Substitutions in a nanobody against a YdhG-like domain-containing protein from Conyzicola

The binder, a 124-residue nanobody, covers a patch of strands and adjoining loops on the target, a YdhG-like domain-containing protein from Conyzicola. This surface mixes tryptophans and aliphatic side chains with several arginines and acidic residues. All structures and outcomes here are computed by prediction, and none is measured.

Target sequence, possibly one domain of the protein: MDGAAAVDAYMAELDHPFSAEVQTVREYILAAHPLVTERIKWKSPSFHVGPDDLGAFELRPTEFLRLILVFPNGLVDDPTGLMRGTWADRRELRFTSAEDVADKRFALQHVVRDWVALL

Starting binder sequence: QVQLVESGGGLVQAGGSLRLSCAASGRTDSIESVGWFRQAPGKEREFVAAIRWSSGSTYYADSVKGRFTISRDNAKNTVYLQMNSLKPEDTAVYYCAAAEFPSLGYRVEDYDYWGQGTQVTVSS

The predicted pose of the binder on its target:
């Protein structure tokens, strides 16, 4: 089945202040590495490589756009401080505007590529 | 739906130990994380510890690190909180909670299902 179609359907019905930014972050993640694909999991737009989950949007907060990344093969370097949290295997990213999303593009795509490299 | 039932609370002297259990039933395959929270009279629920269901990754509040251990028994769909070196300030109702989403897991809002709570009282 086509995970992109499922995410598109989700996005068409999404009522979130940052829905445009969700689309941009989604595009950045998919563009970071050709192995990354998307689906609906945890009732949210999610990303994965085969059986390994990369993460998902967590859209209950409305004051910012929230993305949770999971690291089953270990954390990656985060020199710009993109990621929040102290769990051994997951981190939160927050985006607050279209400008903030654009400013974080390189760091986000680098994290995704490093995540894939650990598979 | 997921149902959670806590047990193991009671009265214990300072310095003592208790083990709390949280038995999960229902759609347990949907659980991503289980956490323990506690609430003392007149205070808000506060995070204690959490465990990710699949990996066993754990996280603890600073006030309990080194004294409490969260663990899971996959065969029994049960999460435990081993509480050692108990202090009077650990006195509270302890709640287990389950989340379906892989959030950070330290906030009450991150959890979808809650138990009814079990009382822990630590005497000086």
């Amino acid at each position: 089945m086509d995970g992109a179609a499922a995410v598109d359907a989700y996005m068409a019905e999404l009522d979130h202040p940052f829905s445009a930014e969700v689309q941009t972050v989604r595009e950045y993640i998919l563009a970071a590495h050709p192995l990354v694909t998307e689906r609906i999991k945890w009732k949210s737009p999610s990303f994965h490589v085969g059986p390994d989950d990369l993460g998902a949007f967590e859209l209950r907060p409305t004051e910012f756009l929230r993305l949770i990344l999971v690291f089953p093969n270990g954390l990656v370097d985060d020199p710009t401080g993109l990621m929040r949290g102290t769990w051994a295997d997951r981190r939160e990213l927050r985006f607050t505007s279209a400008e903030d999303v654009a400013d974080k593009r390189f760091a986000l795509q680098h994290v995704v590529r490093d995540w894939v490299a650990l598979l | 739906q997921v149902q959670l039932v806590e047990s193991g609370g009671g009265l214990v002297q300072a310095g003592g130990s208790l083990r709390l259990s949280c038995a999960a039933s229902g759609r347990t395959d949907s659980i991503e994380s289980v956490g323990w929270f506690r609430q003392a009279p007149g205070k808000e629920r506060e995070f204690v510890a959490a465990i990710r269901w699949s990996s066993g990754s754990t996280y603890y509040a600073d006030s309990v690190k080194g004294r409490f251990t969260i663990s899971r028994d996959n065969a029994k769909n049960t999460v435990y909180l081993q509480m050692n070196s108990l202090k009077p300030e650990d006195t509270a109702v302890y709640y287990c909670a389950a989340a379906e989403f892989p959030s950070l897991g330290y906030r009450v809002e991150d959890y979808d299902y809650w138990g009814q709570g079990t009382q822990v009282t630590v005497s000086s």

Numbering is sequential along each chain and follows no antibody convention. The target's strands contribute R66, I68, V70, R90, E92 and R94, and its loops contribute W42, K43, E58, R60, T86, W87 and D89. At the start, the binder's CDR2 lies against target W87 and D89, while CDR3 spans the nonpolar W42, I68 and V70 and reaches R60 and R66. Every substitution is made in the binder, on the best design so far, and is compared with that design.

Step 1. R52D+R107W replaces two arginines. R52 in CDR2 forms a salt bridge with target D89 but lies near the like-charged R90, and R107 in CDR3 lies near target R66. Predicted binding of the target deteriorates, and the starting design is retained. The variant has no reliable placement on the target. An aspartate facing D89 may be repelled, or the tryptophan may fit poorly, but the two effects cannot be separated.

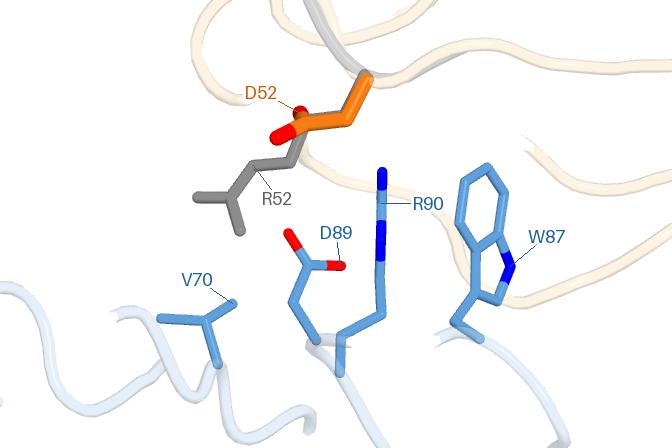
R52D, laid onto the earlier design's pose near target V70, W87, D89 and R90, with the old side chain gray, the new one orange and target residues blue. In every panel, a dashed line is a polar contact in that particular model; some don't hold up in repeat predictions, and the text doesn't count them.

Step 2. S57G removes a CDR2 side chain that hydrogen-bonds to target D89. The variant shows poorer predicted binding and is set aside. Its position on the target is uncertain. Glycine has no hydroxyl to offer the carboxylate and makes the backbone more flexible, either of which could loosen this loop.

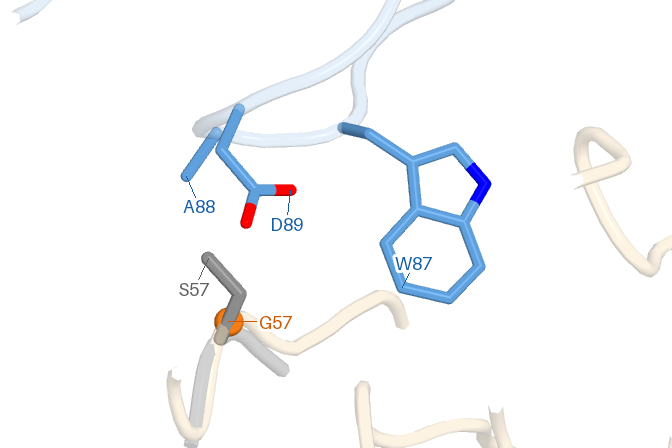
S57G beside target W87, A88 and D89.

Step 3. S103E alters a CDR3 residue whose backbone hydrogen-bonds to target R90. This substitution is expected to lower affinity sharply and is not kept. No dependable complex emerges. Although arginines are nearby, so is the nonpolar target I68, and burying a carboxylate against it would probably be costly.

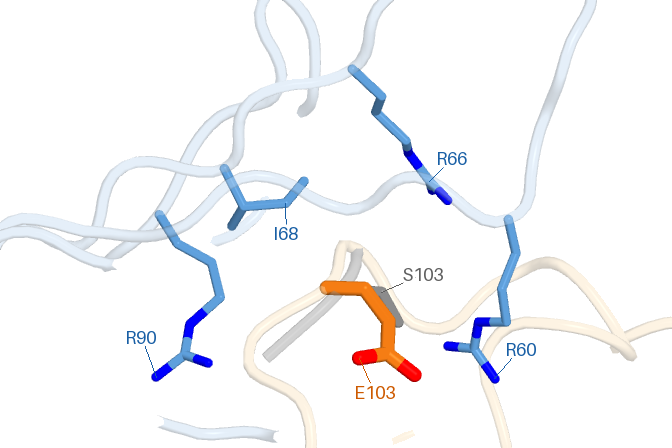
S103E among target R60, R66, I68 and R90.

Step 4. R52S shortens the CDR2 arginine that pairs with target D89 and sits close to R90. Predicted binding improves, and this variant becomes the best design so far. S52 only grazes R90. Elsewhere, binder E100 gains a salt bridge with target K43, binder S33 loses its hydrogen bond to R90, and binder D110 comes near the like-charged target E58. Relief of repulsion from R90 may outweigh the lost salt bridge, and a small neutral residue conflicts with neither D89 nor R90.

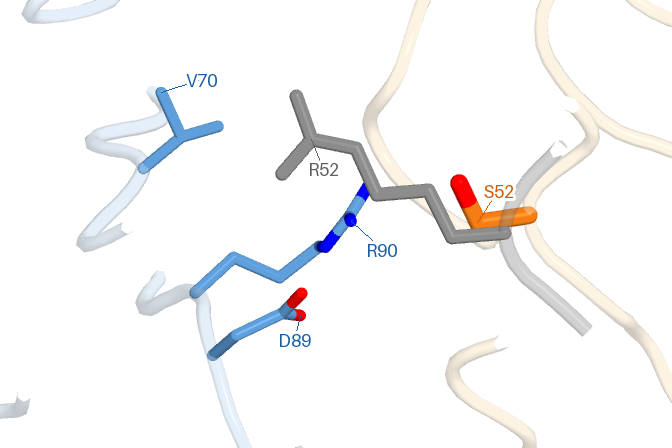
R52S near target V70, D89 and R90.

Step 5. D110W replaces a CDR3 aspartate that forms a salt bridge with target R66 while lying near E58. The variant shows much poorer predicted binding and is dropped. It cannot be placed with confidence. The pairing with R66 probably matters more than any repulsion from E58, and a bulky indole may not fit among these charged residues.

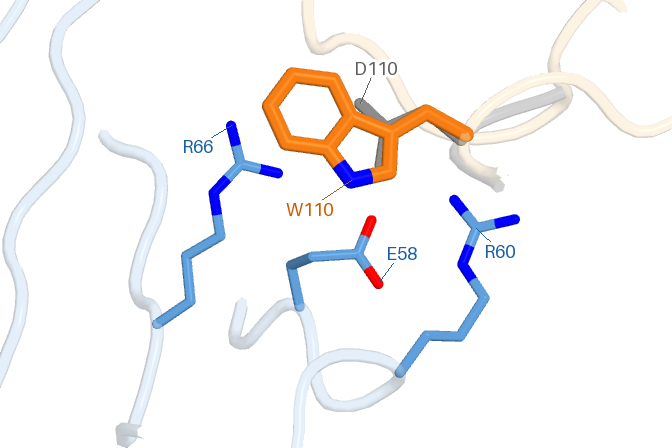
D110W beside target E58, R60 and R66.

Step 6. F101N replaces a CDR3 ring that rests against target W42, A56, F57, E58 and I68. The substitution is expected to leave affinity about the same, and F101 stays. N101 touches only E58, while binder P102 gains contact with target I68. The proline may partly compensate, which suggests that the ring contributes less than its broad contact implies.

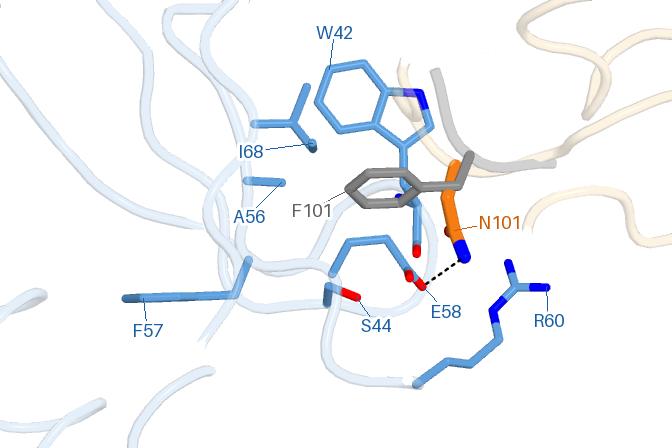
F101N with target W42, S44, A56, F57, E58, R60 and I68.

Step 7. V108P changes a CDR3 residue with no lasting contact with the target. Predicted binding remains comparable, and the change is not adopted. P108 also stays clear of the target, and the loop apparently tolerates proline's restricted backbone here.

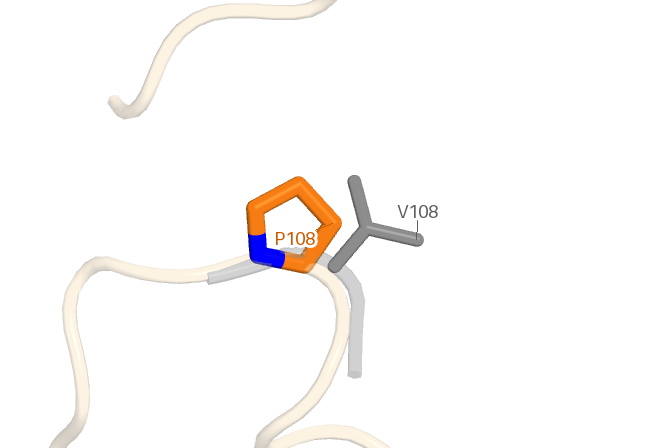
V108P, with no target residue close enough to be drawn.

Step 8. Y59R replaces the CDR2 tyrosine that lies against target W87. The variant shows poorer predicted binding, so Y59 is retained. R59 still contacts W87, and the contacts alone do not explain the decline. A flexible cation may suit the indole less well than a rigid ring, particularly on an arginine-rich surface.

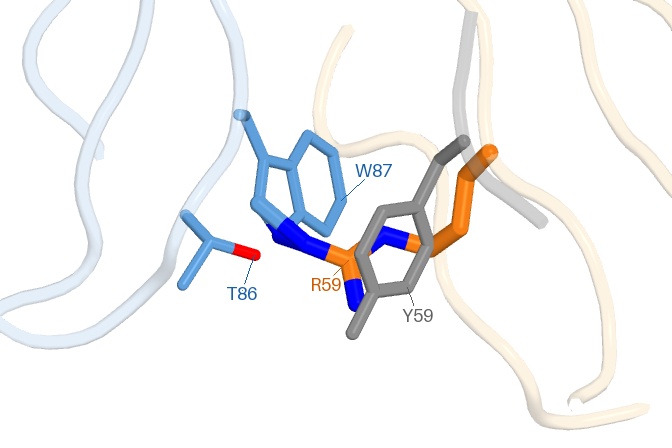
Y59R against target T86 and W87.

Step 9. E100W+S103L changes two CDR3 residues. E100 forms a salt bridge with target K43, and S103 now touches target I68. The pair is expected to raise affinity, and both are carried forward with R52S. W100 lies against target W42 and K43, and L103 contacts both I68 and W87, while binder E32 loses a hydrogen bond to W42. Greater burial of nonpolar surface plausibly repays the lost polar contacts, although neither substitution can be credited alone.

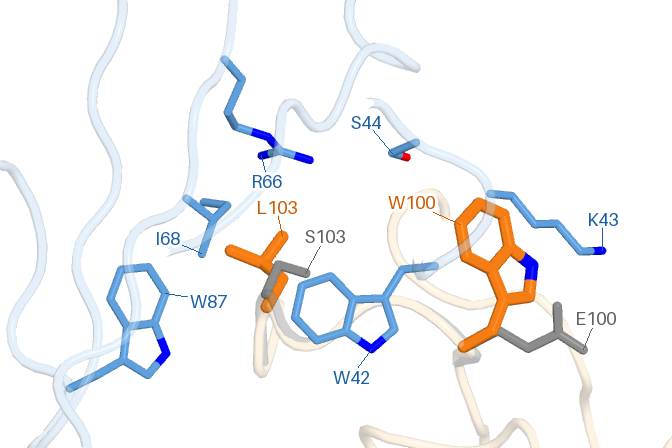
E100W+S103L with target W42, K43, S44, R66, I68 and W87.

Step 10. S57N puts an amide in place of the CDR2 hydroxyl bonded to target D89. Predicted binding deteriorates, and the serine stays. N57 keeps a hydrogen bond to D89 and also presses against it. The bond alone is therefore not sufficient, and the longer side chain may crowd the target loop or bond at a poorer angle.

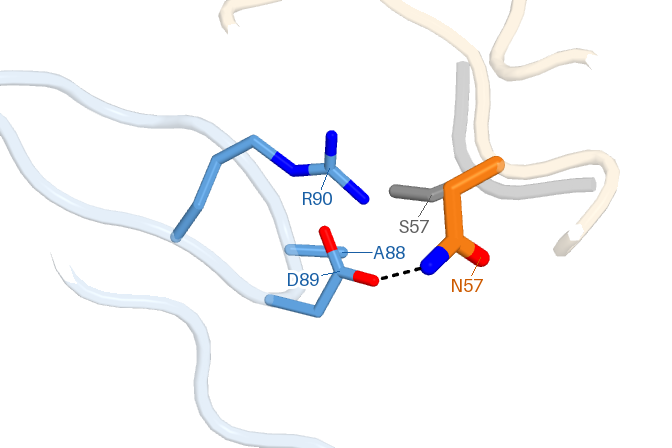
S57N beside target A88, D89 and R90.

Step 11. Y59F+E109Y combines changes in CDR2 and CDR3. Y59 now hydrogen-bonds to target T86 and lies against T86 and W87, whereas E109 only brushes target R60. The variant shows poorer predicted binding, and neither change is kept. F59 preserves the packing but loses the hydrogen bond, and Y109 remains marginal to R60. The missing hydroxyl is a plausible cause, but removing a negative charge near R60 could also contribute.

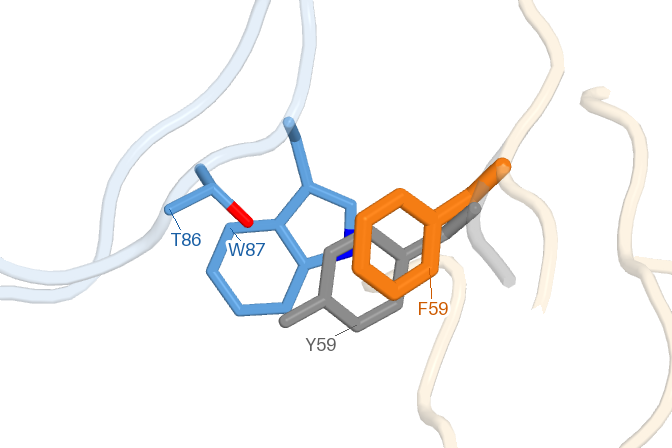
Y59F against target T86 and W87.

Step 12. S57Y places an aromatic ring where the CDR2 serine bonds to target D89. This substitution is expected to lower affinity greatly and is discarded. The variant has no well-defined binding mode. Tyrosine carries its hydroxyl much farther from the backbone, and together with S57N the result suggests little room at this position.

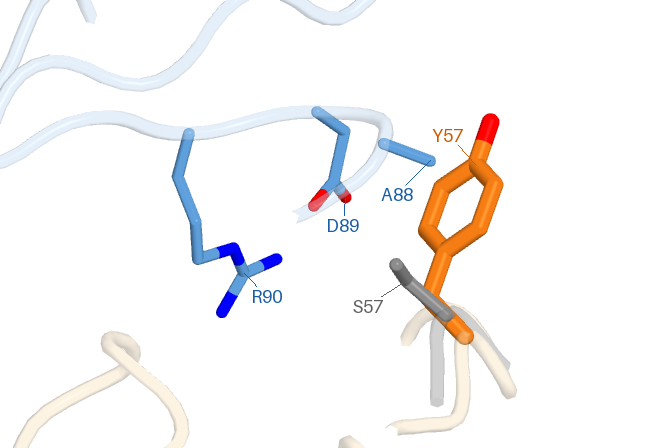
S57Y near target A88, D89 and R90.

Step 13. E32M replaces a CDR1 glutamate that rests against target W42. Predicted binding deteriorates markedly, and E32 is retained. No reliable complex is obtained. Methionine could also lie against tryptophan, so that contact does not explain the loss. The negative charge may matter, given that target R90 is nearby.

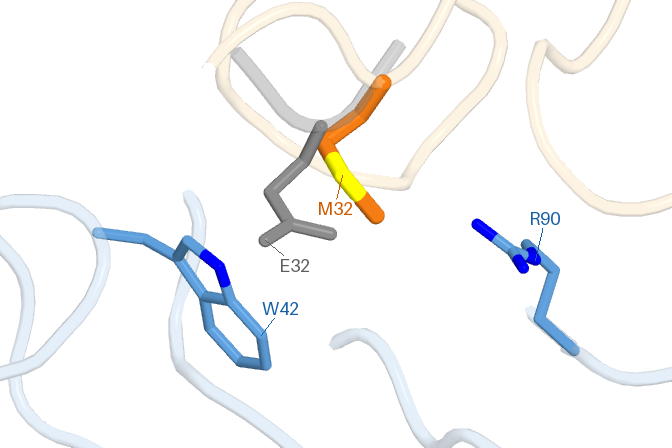
E32M near target W42 and R90.

Step 14. L104P+D110W alters two CDR3 residues. L104 lies against target W87 and R90 and makes a backbone hydrogen bond to W87, while D110 pairs with target R66. The variant shows much poorer predicted binding and is not kept. Its placement is unresolved. Proline lacks an amide hydrogen and could distort the backbone contact, but D110W alone was strongly unfavorable in step 5, so the effect of L104P is unknown.

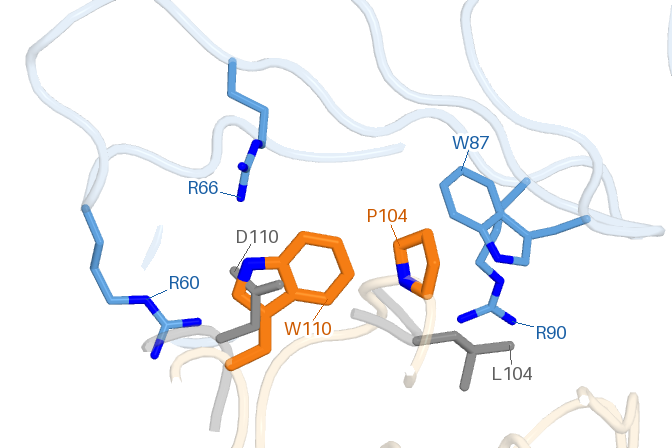
L104P+D110W with target R60, R66, W87 and R90.

Step 15. F101N is made again, now between W100 and the nearby L103, with the CDR3 phenylalanine still against target W42, A56, F57, E58 and I68. The substitution is expected to raise affinity substantially, and the variant becomes the best design so far. N101 contacts E58 and I68. Binder P102 gains contact with target I68 and V70, binder R107 gains a salt bridge with target E92, and binder W100 leaves W42. With larger neighbors in place, a smaller residue at 101 may let the loop settle onto the strands. The contrast with step 6 shows that a substitution's predicted effect can depend on its background.

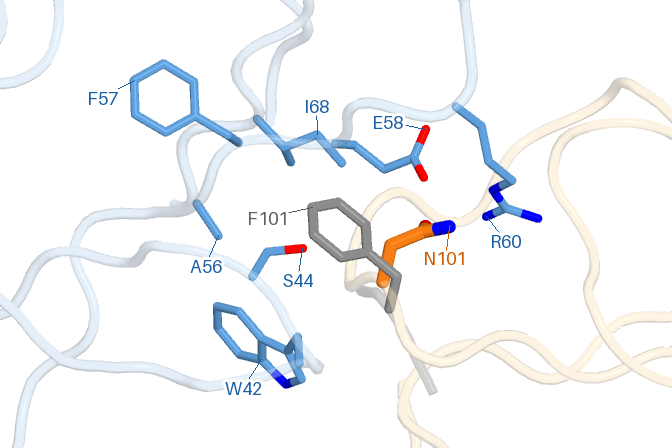
F101N in the E100W+S103L background, with target W42, S44, A56, F57, E58, R60 and I68.

Step 16. S57D introduces a carboxylate at the CDR2 serine that hydrogen-bonds to target D89. Predicted binding deteriorates sharply, and S57 remains. D57 forms a salt bridge with target R90 but sits close to the like-charged D89. Binder L104 also loses its packing against target W87, while binder S30 gains contact with K43. Repulsion from D89 probably shifts the binder at a cost that the new salt bridge cannot recover.

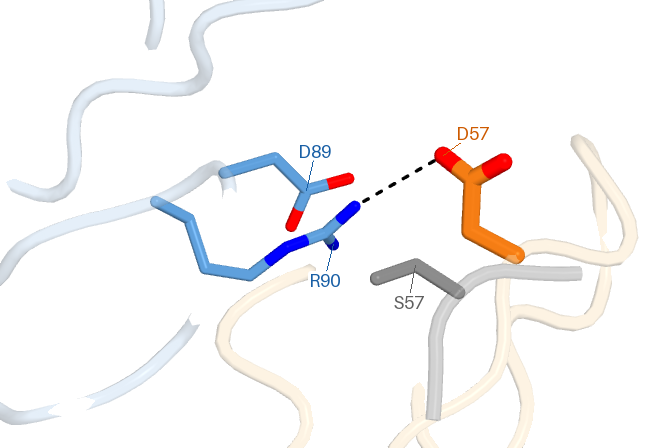
S57D beside target D89 and R90.

Step 17. G105V adds a branched side chain to a CDR3 glycine that only skims target W87. The variant shows much poorer predicted binding and is set aside. It adopts no dependable position on the target. The slight original contact does not account for this, and the loop may need the close approach or backbone angles that glycine permits.

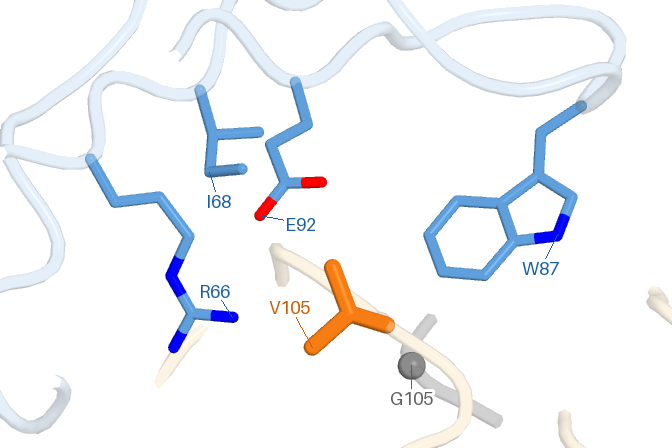
G105V among target R66, I68, W87 and E92.

The best design overall is that of step 15, R52S+E100W+F101N+S103L. Its interface is modelled with confidence, and it is predicted to bind far better than the starting design.

Final binder sequence: QVQLVESGGGLVQAGGSLRLSCAASGRTDSIESVGWFRQAPGKEREFVAAISWSSGSTYYADSVKGRFTISRDNAKNTVYLQMNSLKPEDTAVYYCAAAWNPLLGYRVEDYDYWGQGTQVTVSS

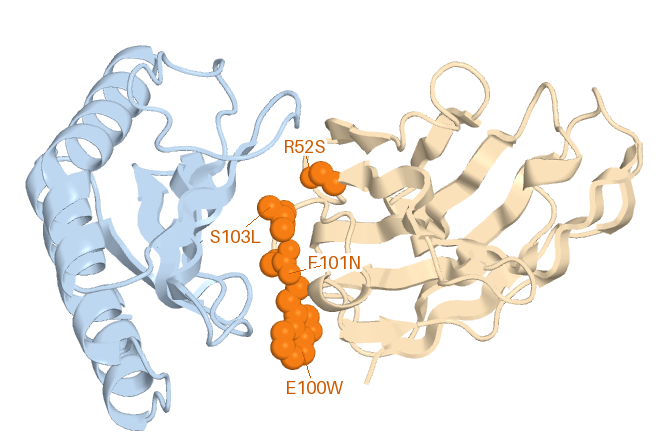
The final complex, with the target pale blue, the binder pale orange and the side chains that differ from the start shown as orange spheres.

The predictions favor a binder whose CDR3 covers the target's nonpolar W42, I68, V70 and W87 with P102, L103, L104 and Y106, supported by backbone hydrogen bonds to W87 and R90. Tryptophan at binder position 100 and leucine at 103 are favored as a pair, and in their presence the smaller, polar asparagine is preferred to phenylalanine at 101. Around this core, binder D110 and D112 offer carboxylates to target R66 and R60, and binder R107 pairs with target E92. In CDR2, the predictions favor a small neutral residue at 52 beside target R90, a serine hydroxyl at 57 for target D89, and tyrosine at 59 against target T86 and W87. They disfavor every tested replacement of binder S57, especially a bulky or acidic one, as well as arginine at 59, glutamate at 103, valine in place of G105, and the exchange of the acidic E32 or D110 for a large nonpolar side chain.